# Side-chain replacements in a minibinder against a Pseudomonas peptidase inhibitor

The target is a peptidase inhibitor from Pseudomonas.

Target sequence: MPNNPDQCDVSVAQYTLGQKCTPELLEEVRALANGAPVRATGPTYPSTFDRRPRRINLHTNADRIIISIHCG

Starting binder: QNPGDIVIEIEYKNIKEKDKNTITITVEGRTFTFPKFVRHEDGARVILKALGITVPVTFVFDIEDPDFLELVFRPQ

In silico complex, binder last:
Amino acid sequence: MPNNPDQCDVSVAQYTLGQKCTPELLEEVRALANGAPVRATGPTYPSTFDRRPRRINLHTNADRIIISIHCG
Amino acid sequence: QNPGDIVIEIEYKNIKEKDKNTITITVEGRTFTFPKFVRHEDGARVILKALGITVPVTFVFDIEDPDFLELVFRPQ
């Protein structure tokens, strides 16, 4: 894990693993994270190289199933 | 991953904000400057070309790890 001076709280999003990523699910995660930025990444999203340490990233496969969660 | 796949690995610590509109990415000792919101595929294609990989490739998938991003391309 990184040194955490700017880390997001991935724990609030762990329940999303294995679920289809939808706009409704993204909003739900944002609410659980007290308004922290949340995005989906993966081959079907316009994933960009910008880094936001407090942003929750829900990384998806080609079917938009959430397979990993990271800050950045 | 197929045996001919081309993998580029970018450590997140090597992605730096240069100014409000641009970032730098350092790969294999070379530093590249991109618009801040460059897409993973687009940036990786520029890097691959600069590293001498000029064959036509298709972007297949990426893999995110807490410390790095891997982008996987397949030769056409």

All structures and outcomes here are computed predictions, untested by experiment.

## Step 1: Tyr12Arg, Val38Thr and Glu64Lys

What do Tyr12Arg, Val38Thr and Glu64Lys do to predicted affinity? They lower it sharply, so the starting design remains the incumbent, the best so far.

In that design, binder Tyr12 rests against target Arg51, Val38 against target Phe49, and Glu64 hydrogen-bonds to target Thr41. The variant has no reliable bound structure. An arginine beside Arg51 could be repelled, but the three effects cannot be separated.

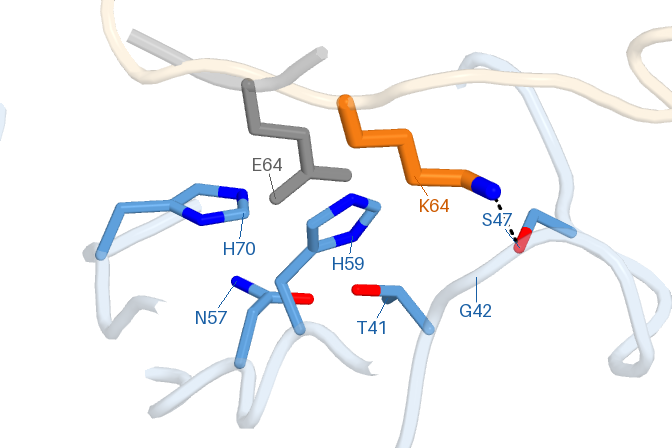
Glu64Lys near target Thr41, His59 and His70, with the old side chain gray, the new one orange and target residues blue. Throughout, dashed lines are the polar contacts of just the one model drawn; the discussion ignores those that don't recur across predictions.

## Step 2: Val38Tyr

Does Val38Tyr improve predicted binding? No, it makes it far worse.

The binder's loop residue Val38 meets target Phe49 through both packing and a backbone-to-backbone hydrogen bond. With tyrosine, the binder cannot be placed with confidence. Where backbones approach so closely, there may be no room for a ring.

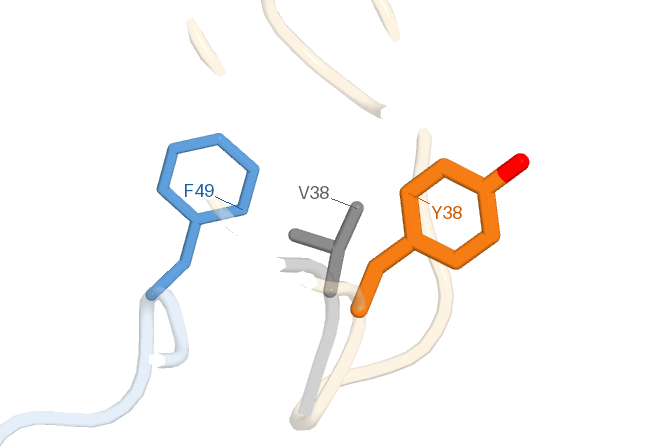
Val38Tyr beside target Phe49.

## Step 3: Val38Gln, Asp62Gln and Leu69Met

Is computed affinity lower or higher after Val38Gln, Asp62Gln and Leu69Met? Much lower.

In the incumbent, Val38 and Leu69 touch target Phe49, while Asp62 hydrogen-bonds to target His59. The variant's contacts are uncertain, and disturbing either patch could account for the drop.

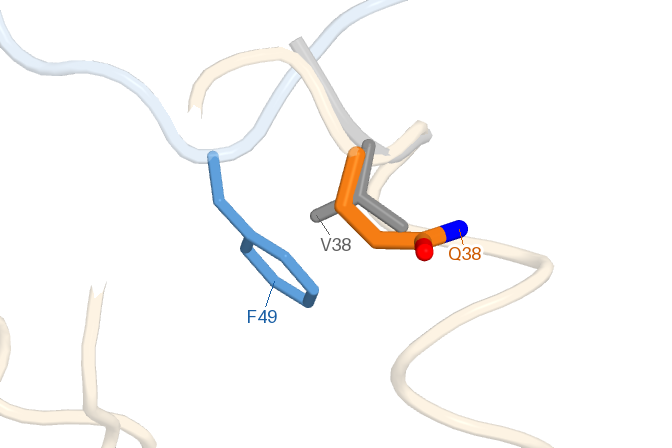
Val38Gln beside target Phe49.

## Step 4: Phe37Gln, Arg39Leu and Asp65Leu

Is a variant with Phe37Gln, Arg39Leu and Asp65Leu expected to bind better or worse than the incumbent? Far worse.

Beforehand, binder Phe37 lies against target Asp50, Arg39 against target Pro46, and Asp65 grazes target His70. Afterwards no dependable complex emerges, and no single replacement can take the blame.

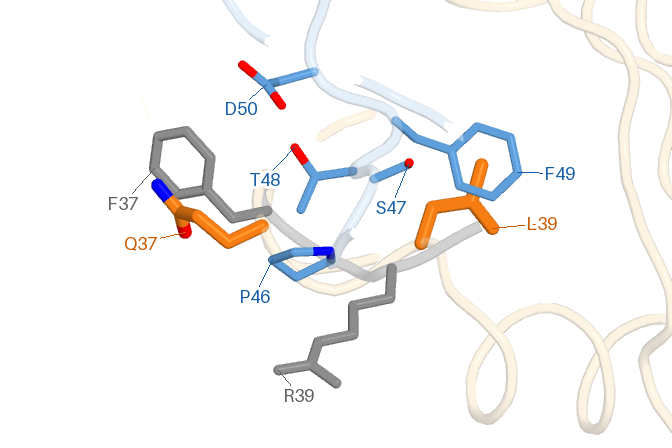
Arg39Leu and Phe37Gln laid onto the incumbent's pose, near target Pro46 through Asp50.

## Step 5: Ile10Tyr

Is the Ile10Tyr variant predicted to be a tighter or a looser binder? Much looser.

Ile10, on the binder's first strand, is another hydrophobic neighbour of target Phe49. Tyrosine leaves the docking unresolved, plausibly because its ring and hydroxyl crowd the space that Phe49 occupies.

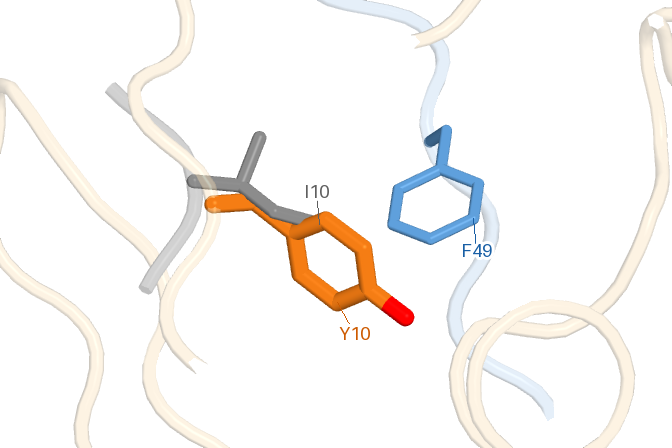
Ile10Tyr beside target Phe49.

## Step 6: Ile23Glu, Ile25Asn and Val38Gln

Do Ile23Glu, Ile25Asn and Val38Gln hurt or help modelled binding? They hurt it badly.

Binder Ile25 and Val38 press against target Phe49, with Ile23 at the fringe. The variant gives no trustworthy arrangement. Burying charged or polar groups costs them their contact with water, and a phenyl ring probably offers little in return.

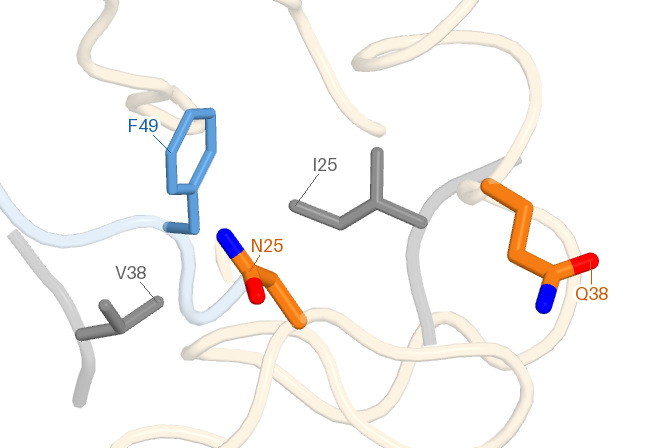
Val38Gln and Ile25Asn laid onto the incumbent's pose, beside target Phe49.

## Step 7: Ala44Trp

What does Ala44Trp do to predicted affinity? It lowers it steeply.

Ala44, on the binder's helix, only just reaches target Phe49. With tryptophan there is no convincing fit, which suggests that this light contact leaves too little space for such a large side chain.

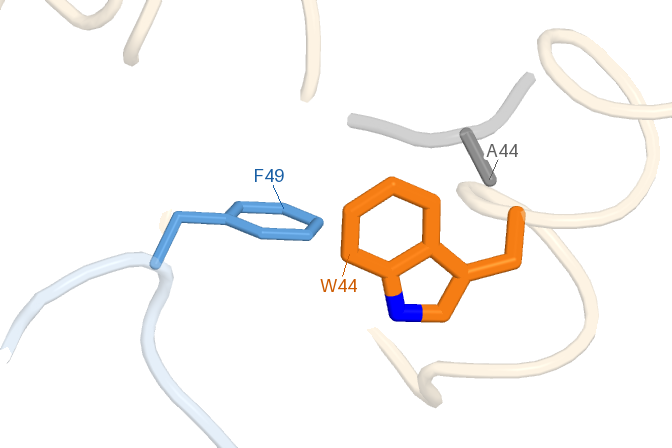
Ala44Trp beside target Phe49.

## Step 8: Arg39Thr

Does Arg39Thr improve predicted binding? Yes, and this variant becomes the incumbent.

Binder position 39 sits in a loop and leans on target Pro46 both before and after, so the contacts do not explain the gain. One possibility is that short, branched threonine gives up less freedom on binding than flexible arginine.

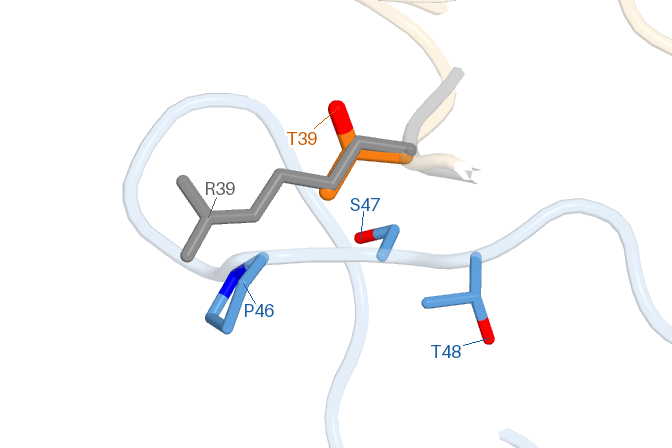
Arg39Thr near target Pro46, Ser47 and Thr48.

## Step 9: Phe37Asn

Is computed affinity lower or higher after Phe37Asn? Far lower.

The replacement removes the binder's aromatic side chain next to target Asp50, and the binding mode becomes uncertain. In this background, the smaller, polar asparagine seems unable to make up for the lost packing.

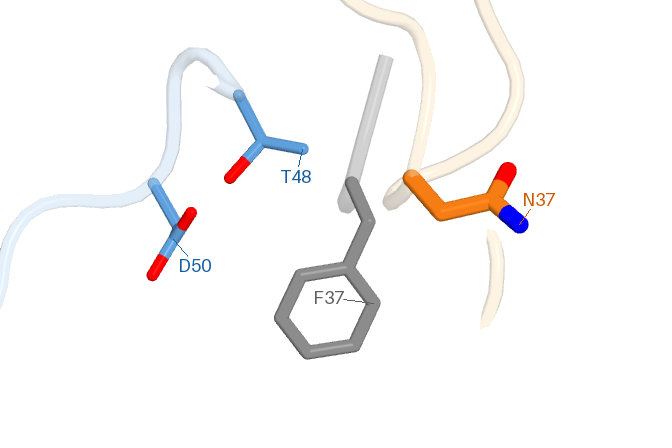
Phe37Asn near target Thr48 and Asp50.

## Step 10: Asp65Ser

Should we expect the Asp65Ser variant to bind better or worse than the incumbent? Worse.

Binder Asp65 brushes target His70, whereas serine finds no lasting partner. Binder Asp62 also stops packing against target His59, so the effect may travel along the strand that carries both binder residues.

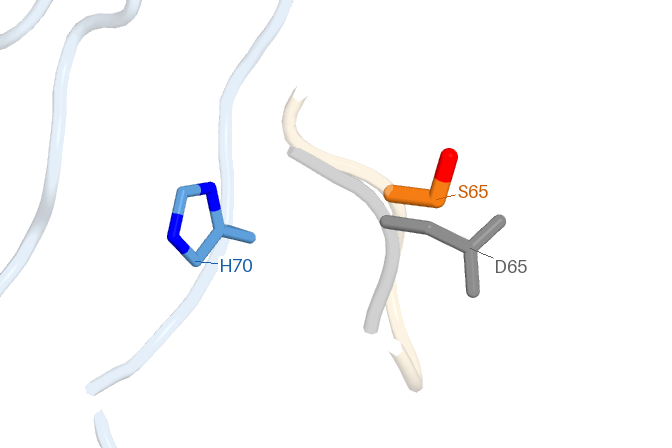
Asp65Ser near target His70.

## Step 11: Phe37Asn, Phe61Asp and Asp65Ser

Do Phe37Asn, Phe61Asp and Asp65Ser together make predicted binding tighter or looser? Much tighter, and all three join Arg39Thr in the incumbent.

Where binder Phe61 skimmed target Pro43, Asp61 hydrogen-bonds to target His59, a natural partner for a carboxylate. Binder Asn37 and Ser65 lightly touch target Thr48 and Arg51, respectively.

The wider interface shifts too. Binder Tyr12 gains a hydrogen bond to target Arg51, Ile15 settles against target Phe49, and Glu64 forms a salt bridge with the target's Arg39. Meanwhile, binder Val38 loses its backbone hydrogen bond to Phe49, and Asp62 gives up a hydrogen bond and packing with His59.

Two of these replacements were unfavorable alone, so context matters. Asp61 may enable the rearrangement, but Phe61Asp is not tested by itself, and the credit belongs to the combination.

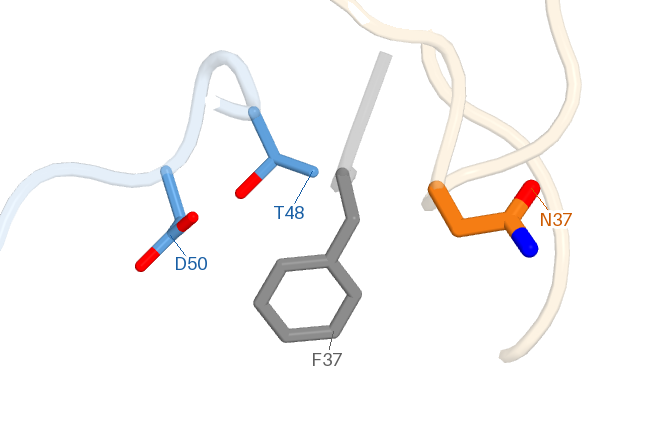
Phe37Asn with target Thr48 and Asp50.

## Step 12: Tyr12Phe

Does Tyr12Phe hurt or help modelled binding? It hurts it greatly.

The binder's ring still lies against target Arg51, but without the hydroxyl the hydrogen bond disappears. Binder Glu64 also loses its salt bridge to target Arg39, suggesting that the hydroxyl helps hold the broader polar interface in place.

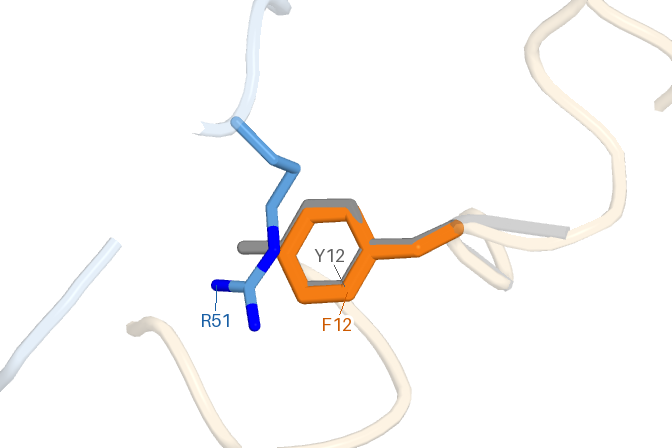
Tyr12Phe beside target Arg51.

## Step 13: Asp61Gly

What does Asp61Gly do to predicted affinity? It lowers it drastically.

Glycine removes the binder side chain that hydrogen-bonds to target His59, and no reliable complex remains. The lost bond is a likely cause, though glycine's flexibility could also loosen the strand.

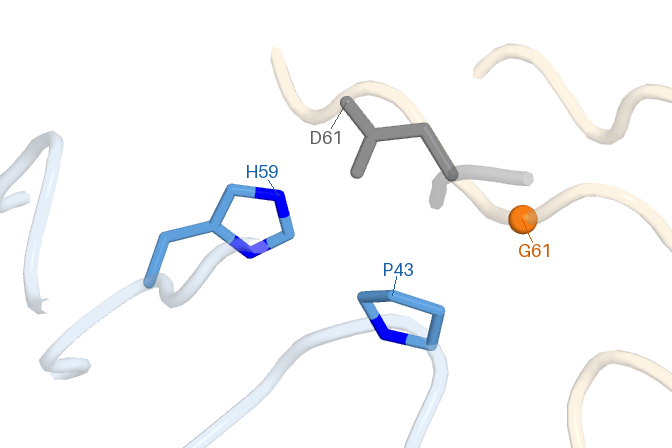
Asp61Gly near target Pro43 and His59.

## Step 14: Leu69Ile

Does Leu69Ile improve predicted binding? Yes, and the incumbent takes on this replacement.

On the binder's last strand, Leu69 packs against target Phe49, while isoleucine makes only glancing contact. Binder Ile23 and Leu71 also lose packing with that ring. Reduced contact does not explain the gain, though isoleucine's general preference for strands might contribute.

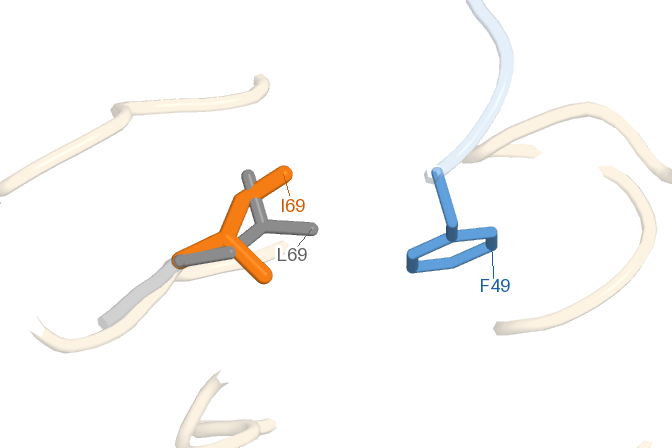
Leu69Ile beside target Phe49.

## Step 15: Lys16Glu, Asn37Phe and Thr39Glu

Is computed affinity lower or higher after Lys16Glu, Asn37Phe and Thr39Glu? Much lower.

Binder position 16 has no persistent target contact either way. Phe37 returns to target Asp50, and Glu39 keeps the contact with target Pro46. However, binder Tyr12 switches its hydrogen bond from target Arg51 to His70, Ile15 moves from target Phe49 to Arg51, and Phe59 leaves target Pro43. The trio appears to partly undo the arrangement from step 11.

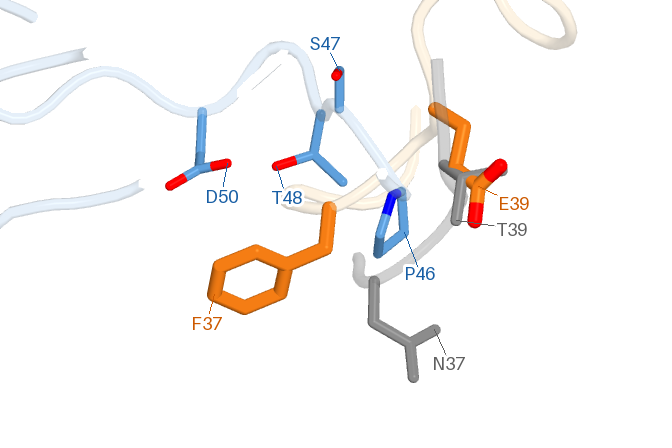
Thr39Glu and Asn37Phe near target Pro46, Ser47, Thr48 and Asp50.

## Step 16: Tyr12Gln

Is the Tyr12Gln variant expected to bind better or worse than the incumbent? Worse.

Glutamine stays against target Arg51 but, although polar, does not reproduce tyrosine's hydrogen bond. Binder Glu64 loses its salt bridge to Arg51 as well. Binder Ile23 and Ile69 gain packing with target Phe49, apparently too little to compensate.

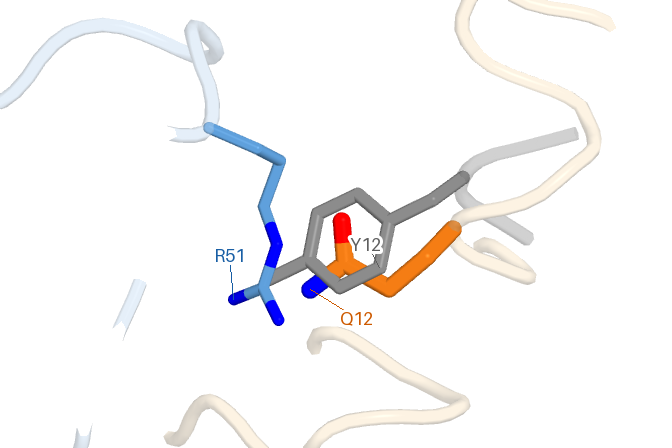
Tyr12Gln beside target Arg51.

## What this target wants from a binder

The best design comes from step 14 and carries Phe37Asn, Arg39Thr, Phe61Asp, Asp65Ser and Leu69Ile. It is predicted to bind far better than the start, with a confidently modelled interface.

Final binder: QNPGDIVIEIEYKNIKEKDKNTITITVEGRTFTFPKNVTHEDGARVILKALGITVPVTFVDDIESPDFIELVFRPQ

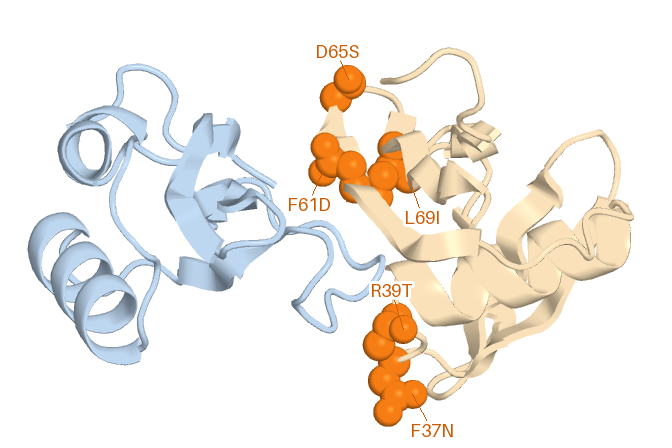
The final complex, with the target pale blue, the binder pale orange and side chains that differ from the start as orange spheres.

The predictions favor an aliphatic pocket for target Phe49, built from binder Ile10, Ile15, Ile25 and Val38, with isoleucine at 69 and a small residue at 44 on its edge. Nearby, they favor threonine at 39 against target Pro46. Binder His40 hydrogen-bonds to the backbone of target Ser47 and Thr48 in both the starting and final designs, though no step varies it.

Among polar contacts, they favor binder Tyr12, hydroxyl included, against target Arg51, and Asp61 facing target His59. Binder Glu64 pairs its negative charge with target Arg39 and Arg51 and hydrogen-bonds to target His70. Binder Asn37 and Ser65 are favored only in combination with Asp61.

The predictions argue against large aromatics at binder positions 10, 38 and 44, and against removing the hydrogen bonds at 12 and 61. Polar residues in the pocket for Phe49 also look unfavorable, although that evidence comes from combined replacements.